# Designing an antibody Fv against a ThiS family protein

Our target is a ThiS family protein from Ferrimicrobium.

Target sequence: MLVRFFGTAKALAGADSIELAVEGGTLAQLIERLGEQCGPEMKALLPFCRFANGSEVLDLSSAVPRAGELVVLPPVSGG

Starting Fv, with each chain numbered sequentially: VH: QVQLQQPGAELVQPGTSVRLSCKASGYTFDDSEVHWVKQRPGQGLEWIGEIVTELGLTNYNEKFKTKATLTVDKSSSTAYMQLSSLTSEDSAVYYCTRDDLGEPGRDYWGQGTLVTVSA VL: DIQMTQSPASLSASVGETVTITCRASGNEEAEFAWYQQKQGKSPQLLVYNTNKLADGVPSRFSGSESGTQYSLKINSLQPEDFGSYYCQHLNQIKITFGSGTKLELK

The predicted pose of the binder on its target:
Amino acid sequence: MLVRFFGTAKALAGADSIELAVEGGTLAQLIERLGEQCGPEMKALLPFCRFANGSEVLDLSSAVPRAGELVVLPPVSGG
Amino acid sequence: QVQLQQPGAELVQPGTSVRLSCKASGYTFDDSEVHWVKQRPGQGLEWIGEIVTELGLTNYNEKFKTKATLTVDKSSSTAYMQLSSLTSEDSAVYYCTRDDLGEPGRDYWGQGTLVTVSA
Amino acid sequence: DIQMTQSPASLSASVGETVTITCRASGNEEAEFAWYQQKQGKSPQLLVYNTNKLADGVPSRFSGSESGTQYSLKINSLQPEDFGSYYCQHLNQIKITFGSGTKLELK
């Protein structure tokens, strides 16, 4: 699975995207693995990030997208 | 200088639709999110939804999912919100506001559009 | 459904006083808090993001904090320009919710 990063999440990942092995399960489980792969600063940021499948922002209880990519959007300050 | 330009007022009839514009200048439109906020006279702030400008990804407050439709035109650096099936409860000031995905300590707000729904 | 309990609804204070405004979110998700100022007839402006970080250009007399489920905005040594309305904002991964507001008036 391809994971794309934006904003401050991109800076912490050190790349625009990474490949992450998908073992099934929920988006929440995938996010935990993403934090383990990207290090402690990313792990601390991820609970506040939003996640999208290229068209919609996803709920953490959603199934992992089977095709395409996961988009990581850093937390916003308002709106 | 960062600016979000909104028309000052819209007078509309019940049952019609209106499209509100939010024209951005002075920054890279694609690296941001635009949020829309409602404020009825003498009332607090109510979040309507957001759009990620580069991707066109939208996220709505459930209360507004059938009322509001958010779009962007990247070529003109303009965000739009369409309000449908207008009633007097839609009479309010509508703000657009921007968050920078790379620099979260900054926001910029339009001056708001006063929508008045009257017969 | 997240509810924000912001208090007090209004507050009278004198220049030079220190005031605190509070918000509590009903909910069991991790979230960030922000604080906004809105002066009469103006658009809102961000004061605090990520619970305790000052937005660009905000004076250091403003500070945000949290204790348990309660979030606070503190204004040390009020200045004339600080009077107006204040809103907390709860941000989780899905939804943004504003508090009901606090009107800060000159005593």
């Amino acid at each position: 699975m391809l994971v794309r990063f934006f904003g401050t999440a991109k800076a912490l990942a050190g790349a625009d995207s990474i490949e992450l092995a998908v073992e099934g399960g929920t988006l929440a489980q995938l996010i935990e693995r993403l934090g383990e792969q990207c290090g402690p600063e990313m792990k601390a940021l991820l609970p506040f990030c939003r996640f999208a499948n290229g068209s919609e922002v996803l709920d953490l209880s959603s199934a992992v997208p089977r095709a395409g990519e996961l988009v990581v959007l850093p937390p916003v300050s308002g709106g | 200088q960062v600016q979000l330009q909104q028309p000052g007022a819209e007078l509309v009839q019940p049952g019609t639709s209106v499209r509100l514009s939010c024209k951005a200048s002075g920054y890279t439109f694609d690296d941001s999110e635009v949020h829309w906020v409602k404020q009825r006279p003498g009332q607090g702030l109510e979040w309507i939804g957001e759009i990620v400008t580069e991707l066109g990804l939208t996220n709505y407050n459930e209360k507004f999912k059938t009322k509001a439709t958010l779009t962007v035109d990247k070529s003109s650096s303009t965000a739009y919100m369409q309000l449908s099936s207008l009633t007097s409860e839609d009479s309010a000031v509508y703000y657009c506001t921007r968050d920078d995905l790379g620099e979260p300590g900054r926001d910029y707000w339009g001056q708001g559009t006063l929508v008045t729904v009257s017969a | 459904d997240i509810q924000m309990t912001q208090s007090p609804a209004s507050l009278s204070a004198s220049v030079g006083e220190t005031v605190t405004i509070t918000c509590r979110a009903s909910g069991n998700e991790e979230a960030e808090f922000a604080w906004y100022q809105q002066k009469q007839g103006k658009s809102p402006q961000l004061l605090v993001y990520n619970t305790n970080k000052l937005a660009d250009g905000v004076p250091s007399r403003f500070s945000g904090s949290e204790s348990g489920t309660q979030y606070s905005l503190k204004i040390n040594s009020l200045q004339p320009e600080d009077f107006g309305s204040y809103y907390c904002q709860h941000l989780n991964q899905i939804k943004i919710t504003f508090g009901s507001g606090t009107k800060l008036e000159l005593k």

All the structures and binding effects we discuss come from computation, not from measurement.

## The heavy-chain loops

We begin with heavy V52T, in CDR-H2, where the valine rests against target L73. Once this change is made, the predicted interaction with the target is undermined. The candidate has no reliable placement, so we cannot read its contacts. Threonine is about the size of valine, which suggests that its hydroxyl is a poor partner for a leucine. The starting design remains the incumbent.

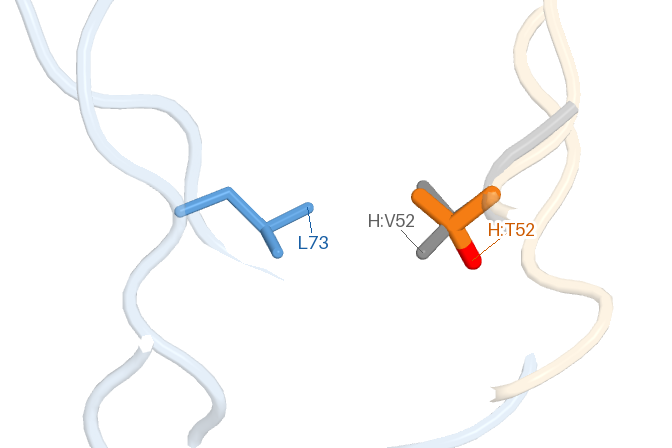
Heavy V52T beside target L73, with the old side chain in gray, the new one in orange and the target in blue. Dashes in these pictures mark polar contacts in a single prediction; a bond that most other predictions lack is treated as absent in the text.

Next comes heavy T97Y+L101R+P104L, in CDR-H3. Heavy T97 touches target G79, heavy L101 lies against target F6 and P74 and shares a backbone hydrogen bond with target T8, and the heavy P104 backbone bonds to target S77. For this variant, predicted binding deteriorates. Again the pose is uncertain. An arginine on a greasy patch is a plausible liability, but we cannot separate the three changes.

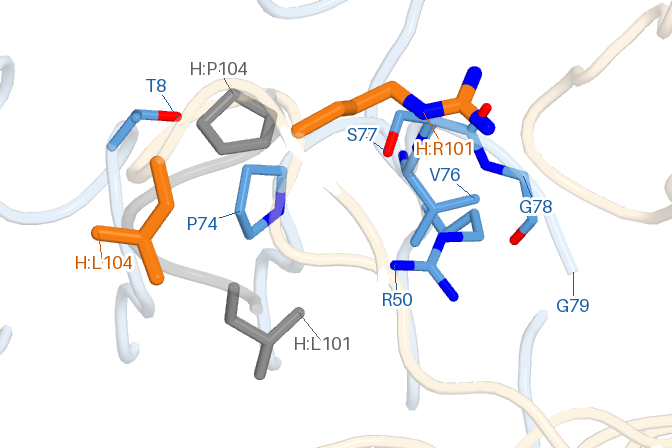
Heavy L101R and P104L, laid onto the earlier pose, with target T8, R50, P74 and V76 through G79.

Now consider heavy V52L+L55V+G102F. Heavy V52 meets target L73, heavy L55 covers target F6 and V71, and heavy G102 grazes target G7 and T8. This variant is predicted to bind the target worse. With no trustworthy pose, we can only guess that shape matters here as well as hydrophobicity. We keep the incumbent.

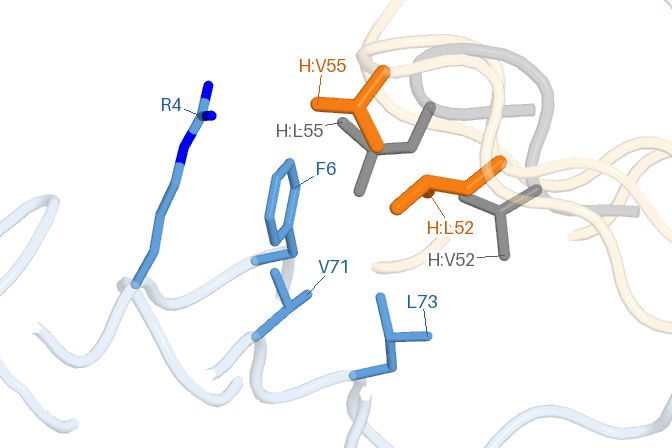
Heavy L55V and V52L with target R4, F6, V71 and L73.

## CDR-L1 and CDR-H3

We cross to light E32L, in CDR-L1, where the glutamate sits against target F48 and P75. This variant is predicted to show stronger binding than the incumbent. The leucine keeps those partners, and a hydrocarbon likely suits their rings better than a charge that must shed water. Light E30 and Q93 gain contacts with target F48 and P47, respectively, while light Y36 and Y49 let go of the target's tail. This candidate becomes the incumbent.

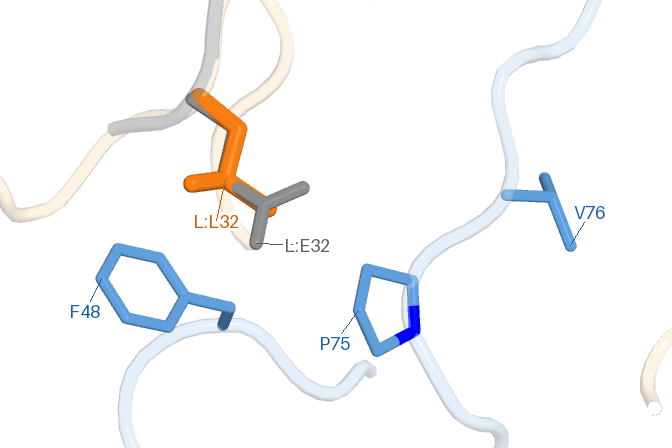
Light E32L with target F48, P75 and V76.

Heavy R106L changes a CDR-H3 residue that has no lasting contact with the target. Once it is made, the modelled interaction is undermined. The leucine reaches target V76 and the heavy L101 backbone gains a hydrogen bond to target T8, but the whole pose shifts. These gains do not explain the result, and we leave the change behind.

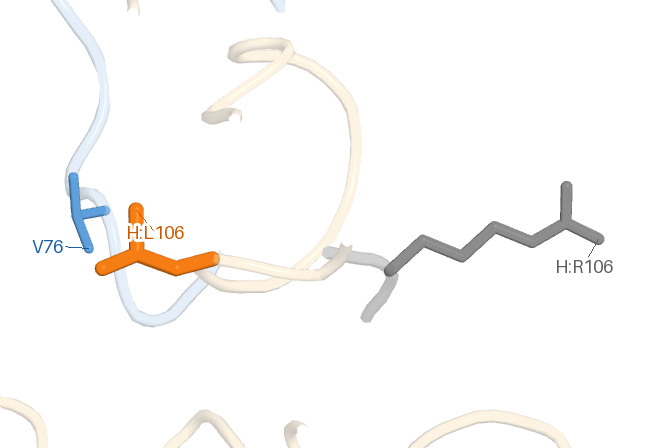
Heavy R106L near target V76, with the old binder laid onto the new pose.

Then we have heavy G102L+P104N with light L32I. Heavy G102 brushes target G7 and T8, heavy P104 brushes target S77, and light L32 lies on target F48 and P75. For this variant, computed binding deteriorates sharply. No dependable pose emerges. Replacing a glycine and a proline could reshape CDR-H3, and isoleucine could fit differently from leucine, but we cannot assign the blame.

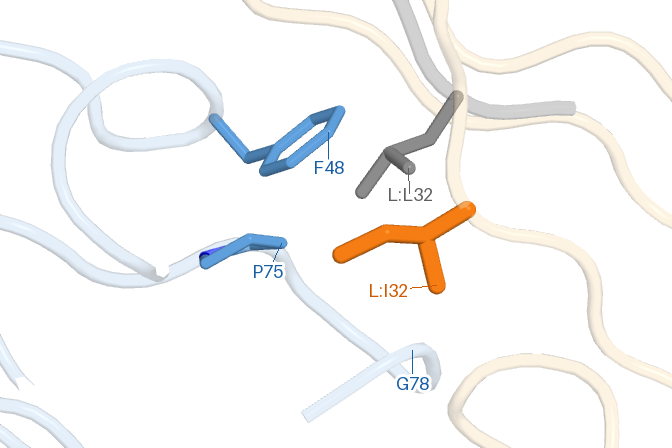
Light L32I with target F48, P75 and G78.

## Around target R50

Light Q93T brings us to CDR-L3. The glutamine hydrogen-bonds to the backbone of target L46, P47 and C49, and also touches target F48 and L60. The variant is predicted to bind the target about equally. Threonine gives up those bonds but stays against target F48 and C49, and light Y49 returns to target S77. The bonds therefore seem dispensable, or their loss is offset. The incumbent stays.

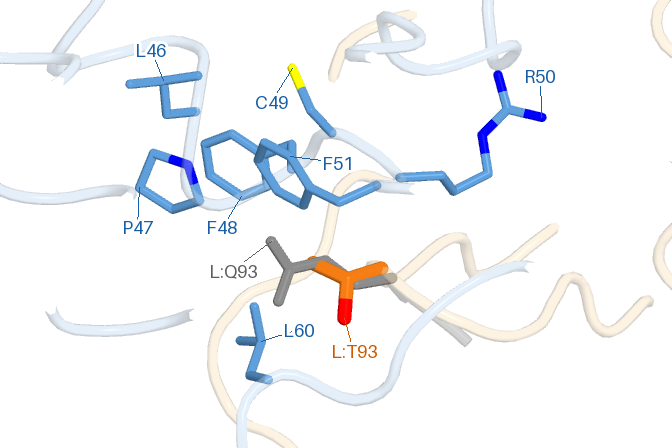
Light Q93T with target L46 through F51 and L60.

Heavy E33I replaces a CDR-H1 glutamate that forms a salt bridge with target R50. This variant is expected to show binding on par with the incumbent. The isoleucine only skims target V76, so the bridge may be worth little once we count the cost of stripping water from its charges. We retain the glutamate.

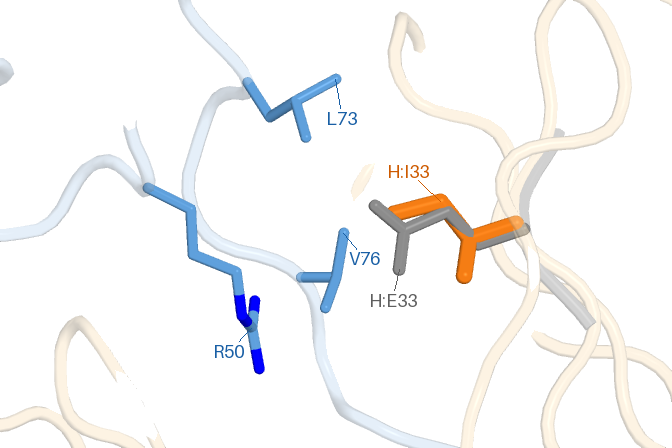
Heavy E33I with target R50, L73 and V76.

Heavy E33Q changes that same bridging glutamate to its neutral amide. Once this is done, the predicted interaction is undermined. The glutamine lightly touches target L73, P74 and V76. Heavy L101 loses its backbone bond to target T8 and its contact with target P74, and heavy L57 leaves target E56. Since isoleucine is tolerated, the missing bridge alone is an unlikely explanation. Perhaps an unpaired polar group sits badly among these nonpolar neighbours.

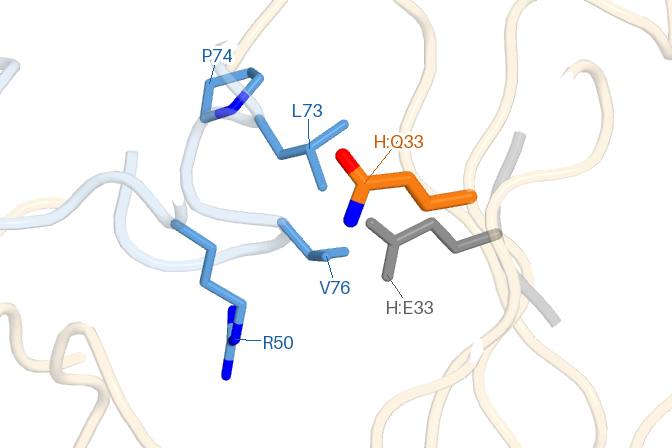
Heavy E33Q with target R50, L73, P74 and V76.

## The rim and the target's tail

Our next candidate pairs heavy G102N with light E30P. The glycine grazes target G7 and T8, and the glutamate, in CDR-L1, rests on target P47 and F48. For this variant, modelled binding improves. Both new residues keep the same partners. The heavy G105 backbone now bonds to target S77, and light Y36 and Y49 regain the tail, although heavy E54 loses a salt bridge with target R4. Proline may suit the nonpolar rings and stiffen its loop, but neither change is tested alone. We carry both forward.

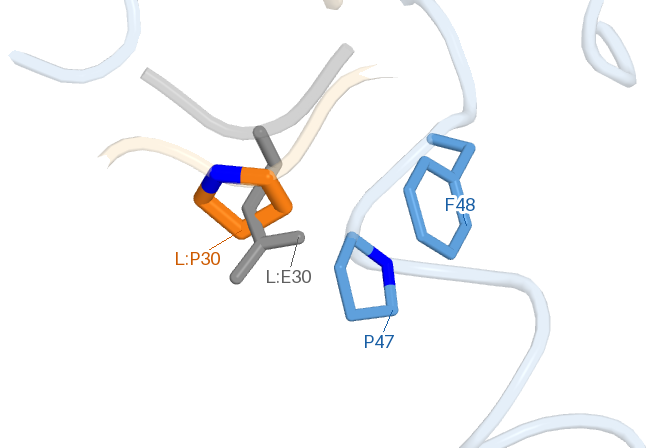
Light E30P with target P47 and F48.

Heavy D107V alters a CDR-H3 aspartate that makes no consistent contact with the target. The variant is predicted to bind the target better. Valine settles against target S77 and G78, heavy D99 gains a hydrogen bond to the target G78 backbone, and heavy P104 meets target T8, while light Q89 loses target G79. Removing a negative charge may help the tail nestle in, especially as the modelled chain ends in a carboxylate. This is our new incumbent.

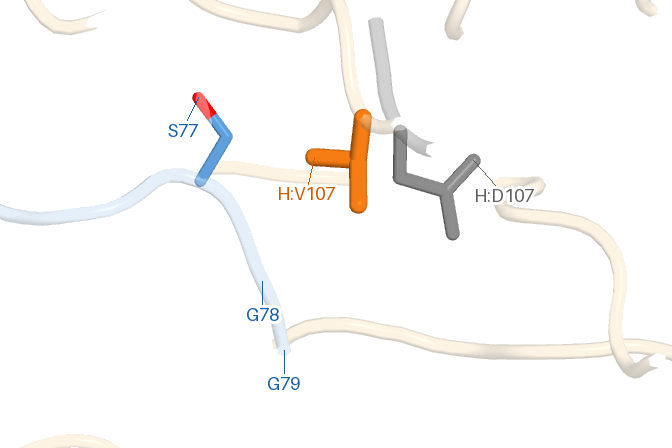
Heavy D107V with target S77, G78 and G79.

## CDR-L3 and the heavy-chain contacts

Light K95T changes a CDR-L3 lysine with no regular partner on the target. This variant is expected to show binding on par with the incumbent. Threonine finds no partner either, which likely explains the result. Elsewhere, heavy E33 gains target V76 and heavy T97 loses target G79. We do not adopt this candidate.

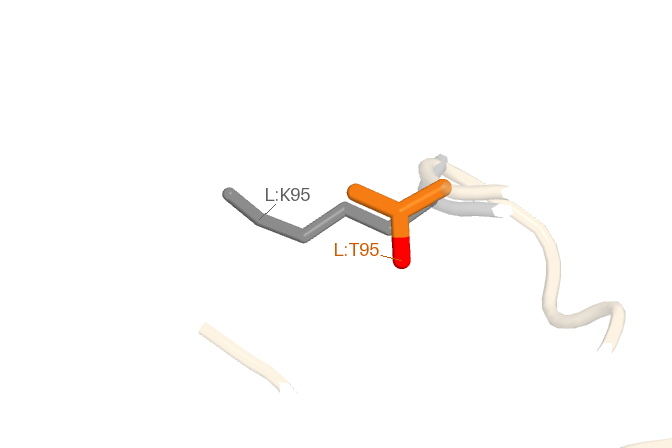
Light K95T, with no target residue close enough to be drawn.

Now take heavy L55F with light Q93D. The leucine covers target F6 and V71, and the glutamine bonds to the backbone of target L46, P47 and C49. Once these changes are made, the computed interaction is undermined. Phenylalanine keeps both partners, while aspartate loses the bonds and only skirts target C49, R50, V57 and L60. Threonine loses those bonds without a predicted penalty, so we might suspect a charge near backbone carbonyls, or the bulkier ring. Neither is isolated.

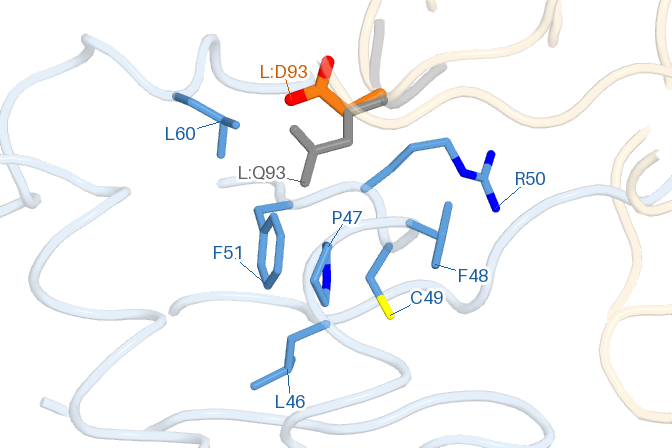
Light Q93D with target L46 through F51 and L60.

The following candidate combines heavy N102D with light Y49H+I94V. Heavy N102 touches target G7, light Y49 in the framework touches target S77, and light I94 touches target D59. For this variant, predicted binding deteriorates. The aspartate keeps only a faint touch on target G7 and T8, and the smaller light-chain residues lose their partners. Heavy H35, T97 and V107 also give up contacts along the tail, though heavy D99 gains a bond to target S77. The combined loss of packing is a likely cause, and the incumbent stands.

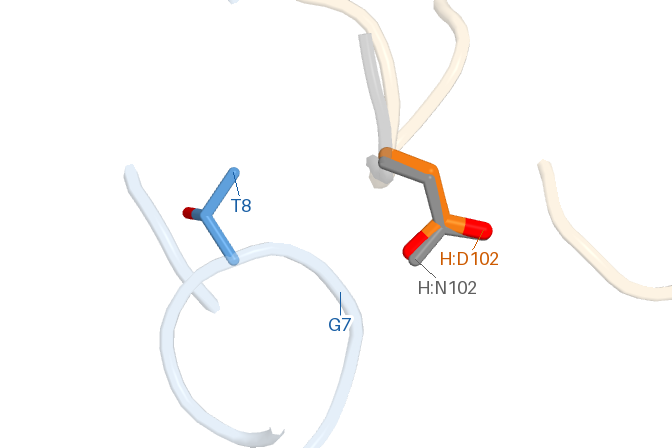
Heavy N102D with target G7 and T8.

We turn to heavy L55I with light K95T+I96T. Heavy L55 lies on target F6 and V71, light K95 has no steady partner, and light I96 brushes target V76. This variant is expected to bind the target better. Isoleucine keeps the leucine's partners, and heavy L101 gains target F6. Target R50 loses its bridge to heavy E33, but now hydrogen-bonds to light T96 and to the backbones of light N92 and T95. A smaller, polar residue at light position 96 may let the arginine into CDR-L3. Light K95T alone looks neutral, but we cannot apportion credit within this combination. We keep all three changes.

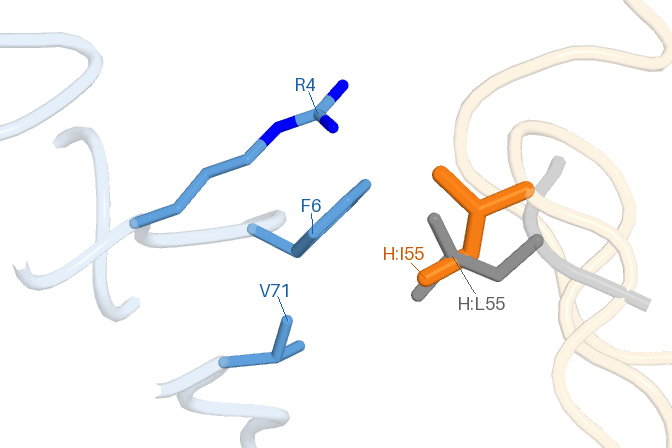
Heavy L55I with target R4, F6 and V71.

## The whole interface

That last candidate is the best overall, carrying heavy L55I+G102N+D107V and light E30P+E32L+K95T+I96T. It has a confidently modelled interface and is predicted to bind far better than the starting design.

Final sequence: VH: QVQLQQPGAELVQPGTSVRLSCKASGYTFDDSEVHWVKQRPGQGLEWIGEIVTEIGLTNYNEKFKTKATLTVDKSSSTAYMQLSSLTSEDSAVYYCTRDDLNEPGRVYWGQGTLVTVSA VL: DIQMTQSPASLSASVGETVTITCRASGNEPALFAWYQQKQGKSPQLLVYNTNKLADGVPSRFSGSESGTQYSLKINSLQPEDFGSYYCQHLNQITTTFGSGTKLELK

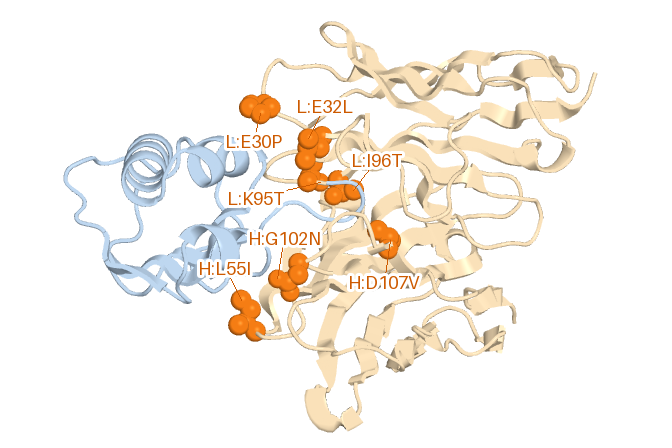
The final complex, with the target in pale blue, the binder in pale orange and the changed side chains as orange spheres.

So what does this target want? The predictions favor nonpolar cover on two patches. Target F6, V71, L73 and P74 take the aliphatic heavy V52, I55 and L101. Target P47, F48 and P75 take light P30 and L32, with the clearest evidence for leucine over glutamate at light position 32.

Target R50 is favored with polar partners: the carboxylate of heavy E50, the CDR-L3 backbone and the small light T96. Its bridge to heavy E33 appears optional, as do the hydrogen bonds of light Q93. Beside the tail, heavy D99 supplies a hydrogen bond, and the predictions prefer valine to aspartate at heavy position 107.

They argue against threonine at heavy position 52, glutamine at heavy 33 and leucine at heavy 106. More tentatively, since these changes come in groups, they discourage charges at heavy 101 and light 93, large hydrophobes at heavy 102, and shrinking light Y49 and I94.